Client: What chemical problem does this site on a bacterial anti-anti-sigma factor pose?

Consultant: Its largely helical surface mixes exposed isoleucines and a methionine with glutamates and lysines. A binder has to cover the greasy side chains while leaving the charged ones either in water or with suitable partners.

Client: The target sequence is: MSEVFKVTSRQAGKFIVIAVEGYINNLAGEKVLDEFNRRTAEGYRHFVLNLEKTQLVNSIGVSILIEMIEKTQEFNGSLAFCSLLPIIAKTFKIMGLTQYARVYETEAEAIAG

The starting minibinder, 74 residues long, is: SARERAIETVAHILPEVMRLSRAKLRARGPITDEDWAFLRRLAGDVEREILEQIAAGKKPDKADIARRHVARVR

Predicted starting complex, target first:
Amino acid sequence: MSEVFKVTSRQAGKFIVIAVEGYINNLAGEKVLDEFNRRTAEGYRHFVLNLEKTQLVNSIGVSILIEMIEKTQEFNGSLAFCSLLPIIAKTFKIMGLTQYARVYETEAEAIAG
Amino acid sequence: SARERAIETVAHILPEVMRLSRAKLRARGPITDEDWAFLRRLAGDVEREILEQIAAGKKPDKADIARRHVARVR
Repeated sequence: MSEVFKVTSRQAGKFIVIAVEGYINNLAGEKVLDEFNRRTAEGYRHFVLNLEKTQLVNSIGVSILIEMIEKTQEFNGSLAFCSLLPIIAKTFKIMGLTQYARVYETEAEAIAG
Repeated sequence: SARERAIETVAHILPEVMRLSRAKLRARGPITDEDWAFLRRLAGDVEREILEQIAAGKKPDKADIARRHVARVR
């Protein structure tokens, strides 16, 4: 069975790094949200989404990312993106996500900051 | 490239719709998980309408689309 996306997470100090491969649509986005909620329940408040292998994002995916950004603001945590492909970075800027979340060139920079 | 322009049209219109929709929900209290689920469906509906209009040779109107879809927010 071929997979359209892959979502994993790991701890990096106080951060949870969520890595997403492929297309962030409703399916991948719900998995990302599930992972975010699970890690929040474990007490983590600082997140980095590593999108180096994310080639596409649709409107439902963006809505889920905005939901996550707002939830982290509510509990005074943080959420940042890193390693965006150029088309993803352009989309995020036009859609206003960069007003609410920092974007780093690399994961190392995101978890250091 | 035509596909990329359609995506950019969605990116131009959708943020305003979602911003206004979130503001409407917040005026009545905290945004609940059910509200977020509705917003996700709304985002998909807006994108679908824009793509359908483009496929029909129409030019999507940001103000009209925002007005109609924001009105769906309870």

Consultant: All the structures and binding effects we discuss are computed predictions, and none is a measurement.

Client: What happens with methionine in place of Leu14 and leucine in place of Arg26, both in the binder's first helix?

Consultant: The predicted effect is strongly negative. Leu14 rests against the target's Ser59 and Met95, while Arg26 forms a salt bridge with its Glu70. The variant cannot be placed reliably on the target. Leucine cannot supply that charge pair, a plausible cost, though either mutation could contribute.

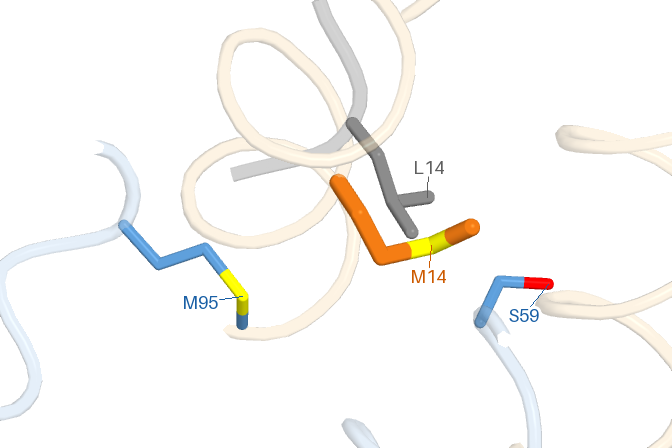
Methionine (orange) in place of Leu14 (gray), with target residues Ser59 and Met95 (blue). Throughout, dashed lines are the polar contacts of just the one model drawn; the text follows the consensus of the predictions, so the two can differ.

Client: And proline in place of Arg40 with alanine in place of Glu47, in the second helix?

Consultant: This pair has a large negative predicted effect. Arg40 lies across the target's Ile60 and Ile64 and pairs with its Glu67, and Glu47 touches target Ser59. No dependable binding arrangement emerges for the variant. Proline removes both reach and charge, and may also distort the helix.

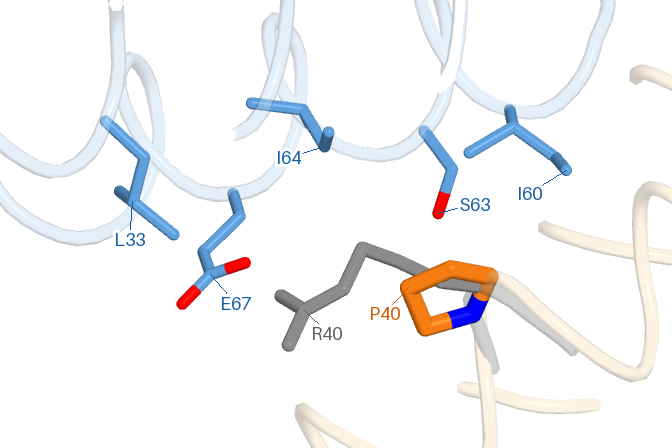
Proline in place of Arg40, overlaid on the parent's pose, with target Leu33, Ile60, Ser63, Ile64 and Glu67.

Client: How about histidine in place of Trp36 and tyrosine in place of Ala43?

Consultant: The prediction is negative. Trp36 spans the target's Ile66, Glu67 and Glu70, and Ala43 sits against its Ser59. The variant's contacts are uncertain, but histidine may cover too little surface, or tyrosine may crowd a spot that fits a methyl group.

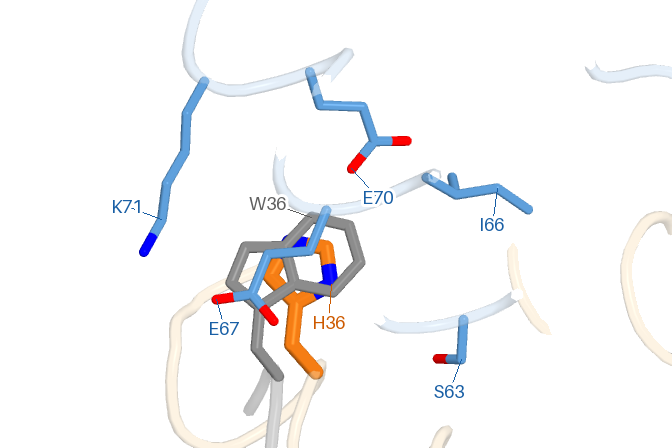
Histidine in place of Trp36, with target Ser63, Ile66, Glu67, Glu70 and Lys71.

Client: What does phenylalanine in place of Arg3 do?

Consultant: Its predicted effect is about neutral, so the starting design remains the parent sequence. Neither side chain, early in the first helix, holds a stable contact with the target. Elsewhere, binder Arg22 gains packing against target Glu70, while binder Leu14 loses touch with target Met95.

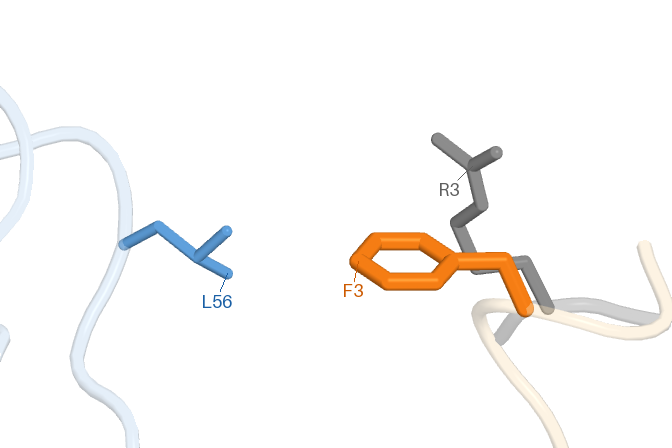
Phenylalanine in place of Arg3, with target Leu56.

Client: What about leucine in place of Ala11 and serine in place of Leu39?

Consultant: Together they have a negative predicted effect. Ala11 meets the target's Ile94 and Met95, and leucine extends this to Ser59 and Thr91. Serine gives up Leu39's faint contact with target Ser63. Binder Leu14 also loses target Met95, and binder Trp36 loses target Ile66, so the local gain may come at the expense of the wider fit.

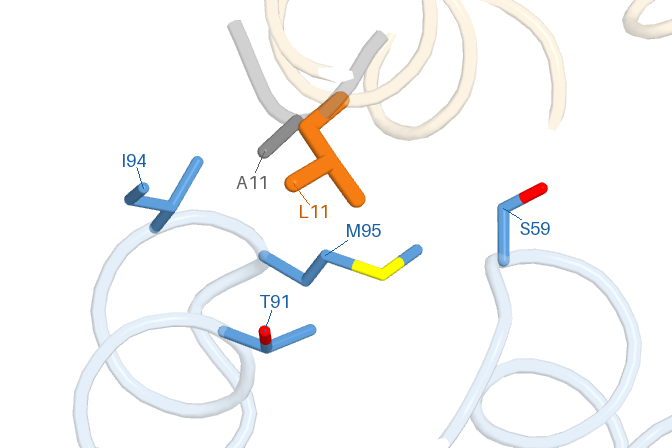
Leucine in place of Ala11, with target Ser59, Thr91, Ile94 and Met95.

Client: And serine in place of Arg28 with alanine in place of Glu34?

Consultant: The predicted effect is positive, and this variant becomes the parent sequence. Neither position holds a lasting target contact before or after, but binder Glu47 gains a hydrogen bond to the backbone of target Ser59. The benefit may be indirect, through how the helices settle, and cannot be assigned to either mutation.

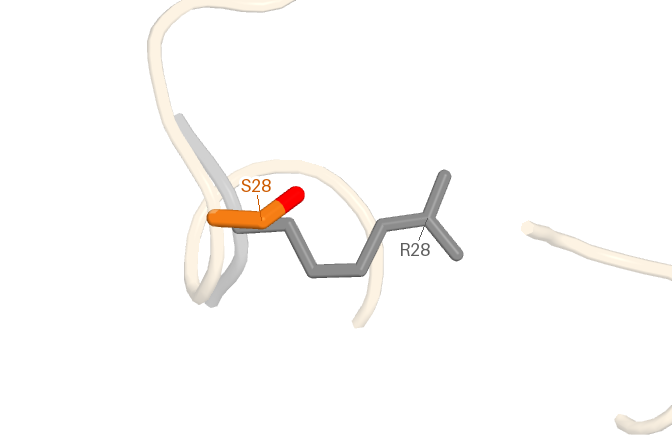
Serine in place of Arg28, with no target residue near enough to show.

Client: How does arginine in place of Asp33 fare with asparagine in place of Trp36?

Consultant: It comes out negative in the prediction. Asp33 pairs with the target's Lys71, though it sits near the like charge of Glu67, and arginine engages neither. Asn36 touches and hydrogen-bonds to target Glu67 but lacks tryptophan's reach to Ile66 and Glu70. New packing of binder Leu14 on target Val62, and binder Met18 on target Ile66, apparently does not compensate.

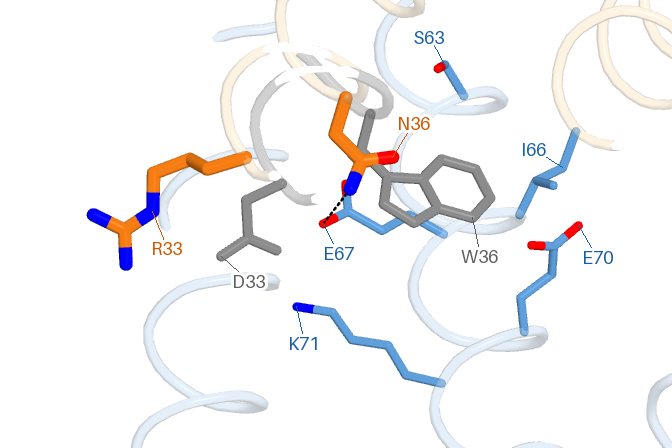
Asparagine in place of Trp36 and arginine in place of Asp33, with target Ser63, Ile66, Glu67, Glu70 and Lys71.

Client: What does phenylalanine in place of Arg3 do in this parent sequence?

Consultant: Here the predicted effect is negative. Arg3 only grazes target Leu56, whereas the ring packs against it, but binder Glu47 loses its hydrogen bond to the backbone of target Ser59. That loss may outweigh the hydrophobic gain.

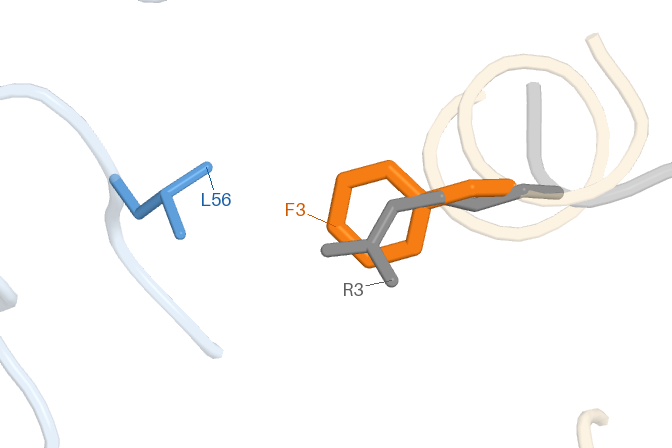
Phenylalanine in place of Arg3, with target Leu56.

Client: And leucine in place of Met18, in the first helix?

Consultant: That mutation has a positive predicted effect and joins the parent sequence. Both residues lie against target Ser63, so the contacts do not explain the gain. Leucine is less flexible and may cost less to hold in position.

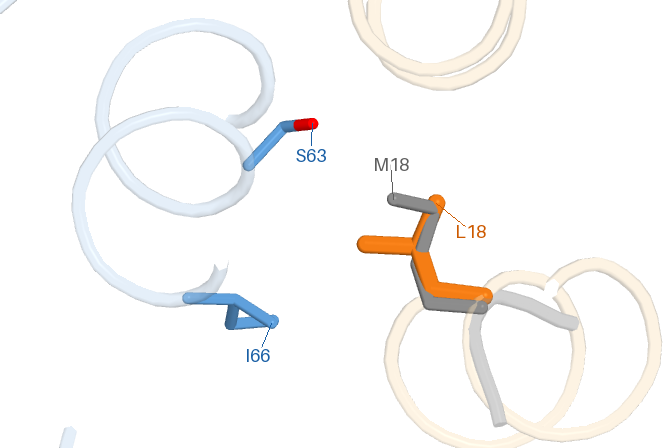
Leucine in place of Met18, with target Ser63 and Ile66.

Client: What about tyrosine in place of Trp36 and phenylalanine in place of Ala43?

Consultant: The prediction is strongly negative, and the variant has no trustworthy placement. As with the earlier pair at these positions, a smaller ring replaces the tryptophan covering target Ile66, Glu67 and Glu70, and a bulky one replaces the alanine against target Ser59. Either could spoil the fit.

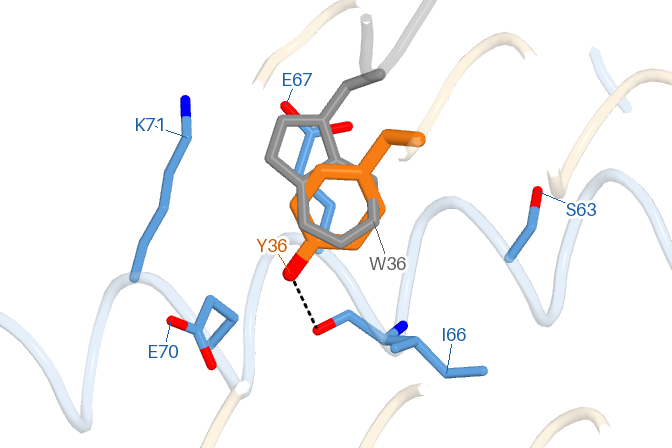
Tyrosine in place of Trp36, with target Ser63, Ile66, Glu67, Glu70 and Lys71.

Client: How does methionine in place of Gly44 fare?

Consultant: Its predicted effect is negative. Gly44, in the second helix, just brushes target Ile60. Methionine packs against that residue, and the backbone of binder Ala43 gains a hydrogen bond to target Ser59. These added contacts leave the decline unexplained.

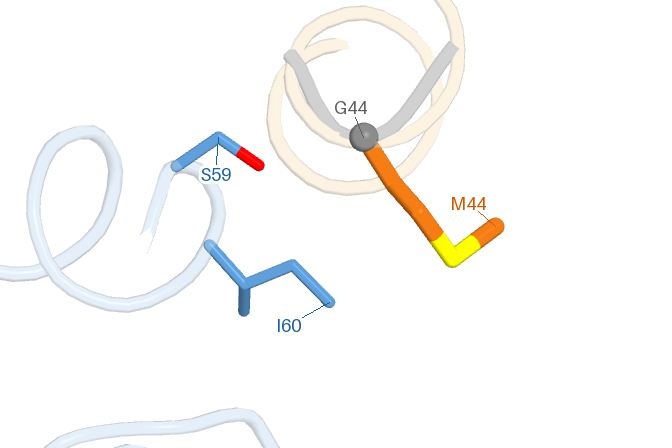
Methionine in place of Gly44, with target Ser59 and Ile60.

Client: And phenylalanine in place of Arg3 together with alanine in place of Pro15?

Consultant: The predicted effect is strongly positive, and both enter the parent sequence. Phe3 rests on target Leu56, where Arg3 has no stable contact, and Ala15 keeps proline's contact with target Met95. Binder Ile7 now meets target Ile87, and binder Glu8 packs against target Lys90 and Ile94. Removing a mid-helix proline may let the first helix lie better along the target. Phenylalanine alone does not help earlier parents, but alanine never appears alone, so the credit belongs to the pair.

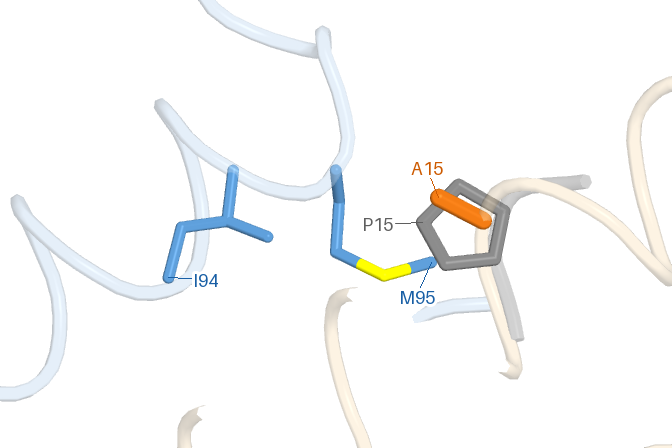
Alanine in place of Pro15, with target Ile94 and Met95.

Client: What happens with glycine in place of His12 and isoleucine in place of Leu14?

Consultant: A negative effect is predicted. His12 leans on target Ile94, which glycine hardly reaches, while isoleucine keeps leucine's contacts with target Ser59 and Met95. Lost packing may matter, and both new residues are less favorable in a helix.

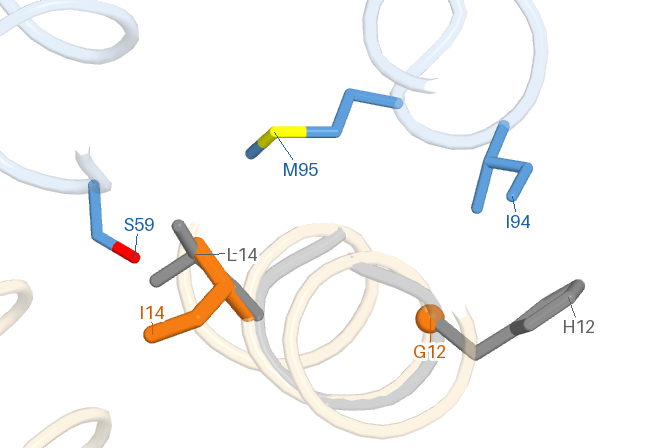
Isoleucine in place of Leu14 and glycine in place of His12, with target Ser59, Ile94 and Met95.

Client: How about serine in place of Glu8 and asparagine in place of Arg26?

Consultant: The predicted effect is negative and large. Glu8 packs against the target's Lys90 and Ile94 and forms a salt bridge with that lysine, while Arg26 pairs with target Glu70. The variant's position is uncertain, but short neutral side chains can preserve neither bridge.

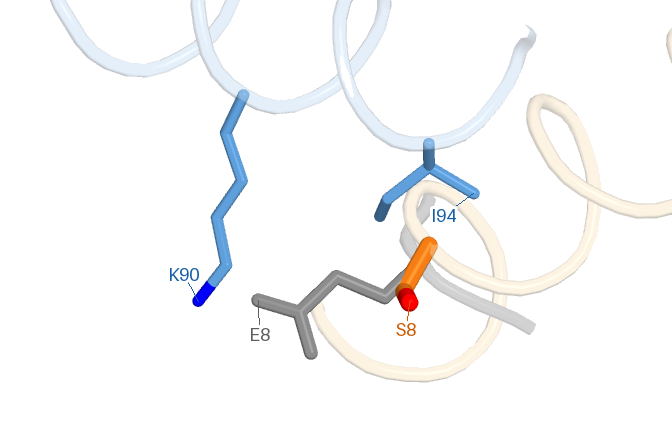
Serine in place of Glu8, overlaid on the parent's pose, with target Lys90 and Ile94.

Client: And threonine in place of Phe3 with glycine in place of Ala43?

Consultant: This variant is strongly negative in the prediction. Threonine loses the ring's contact with target Leu56. Glycine trades alanine's packing on target Ser59 for a backbone hydrogen bond to it. Reduced nonpolar contact and a looser second helix could both contribute.

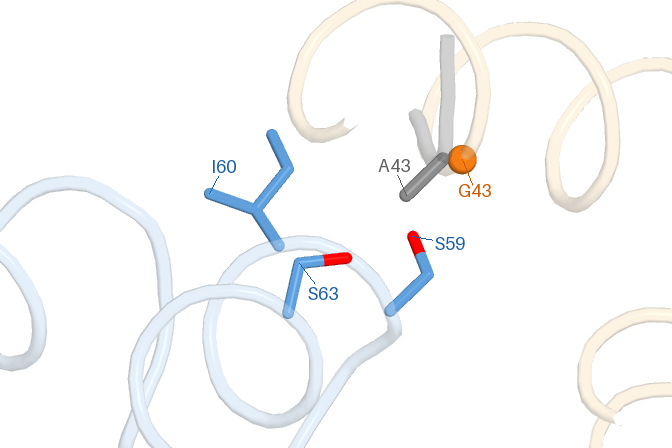
Glycine in place of Ala43, with target Ser59, Ile60 and Ser63.

Client: What about proline in place of Arg22 and serine in place of Asp33?

Consultant: Their predicted effect is strongly negative. Arg22 lies on the target's Ile66 and pairs with its Glu70, and Asp33 pairs with its Lys71. The variant yields no reliable complex, perhaps because both charges disappear and proline disrupts the first helix.

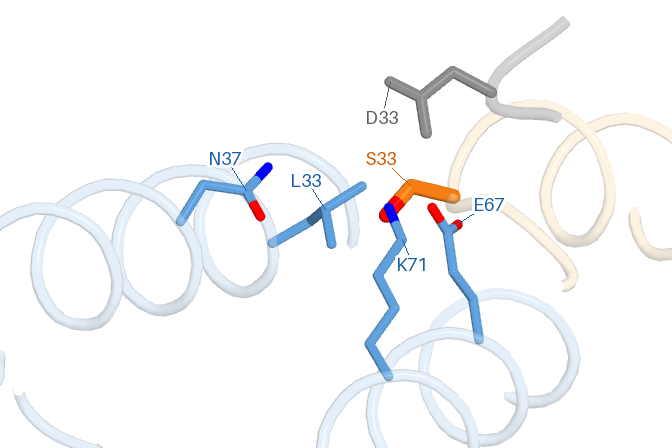
Serine in place of Asp33, overlaid on the parent's pose, with target Leu33, Asn37, Glu67 and Lys71.

Client: What does asparagine in place of Arg26 do alone?

Consultant: It has a large negative predicted effect, leaving no dependable placement. Arg26's salt bridge to target Glu70 therefore looks important. Losing it could also account for both earlier variants that replace this arginine, although their other mutations are not necessarily harmless.

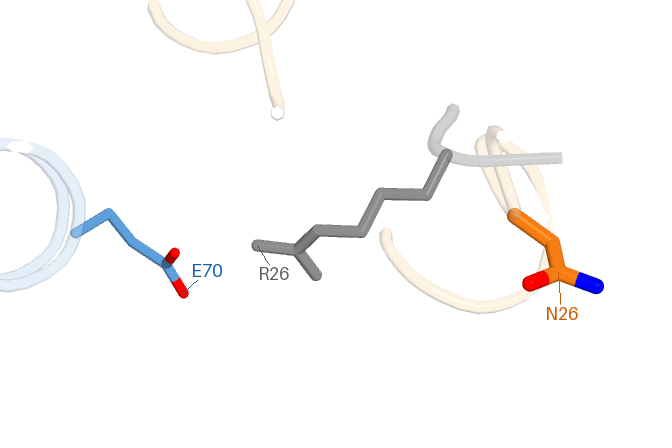
Asparagine in place of Arg26, with target Glu70.

Client: Which design is best overall?

Consultant: It carries phenylalanine in place of Arg3, alanine in place of Pro15, leucine in place of Met18, serine in place of Arg28 and alanine in place of Glu34. It is predicted to be far better than the start, with a confidently modelled interface.

Its sequence is: SAFERAIETVAHILAEVLRLSRAKLRASGPITDADWAFLRRLAGDVEREILEQIAAGKKPDKADIARRHVARVR

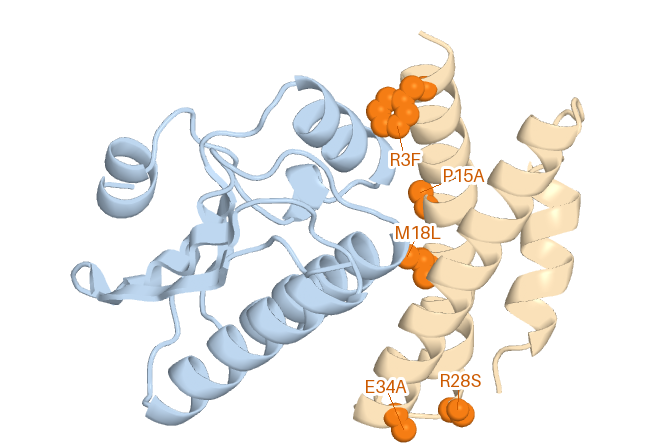
The whole final complex, with the target pale blue, the binder pale orange and side chains that differ from the start as orange spheres.

Client: So what does this target want from a binder?

Consultant: The predictions favor a first helix that lays nonpolar side chains along the target: Phe3 on Leu56, Ile7 on Ile87, and Ala11, Leu14 and Ala15 around Met95. Leucine is preferred to methionine at binder position 18. On the second helix, they favor broad Trp36 over target Ile66, Glu67 and Glu70, and small Ala43 against target Ser59, which binder Glu47 hydrogen-bonds.

They also favor complementary charges, most clearly binder Arg26 against target Glu70. Binder Glu8, Arg22, Asp33 and Arg40 pair with target Lys90, Glu70, Lys71 and Glu67 respectively, though their value is inferred only from double mutations.

The predictions argue against removing those charges, putting proline or glycine into the contact helices, shrinking Trp36, or adding bulk at binder positions 43 and 44. An extra contact appears useful only when the rest of the interface keeps its fit.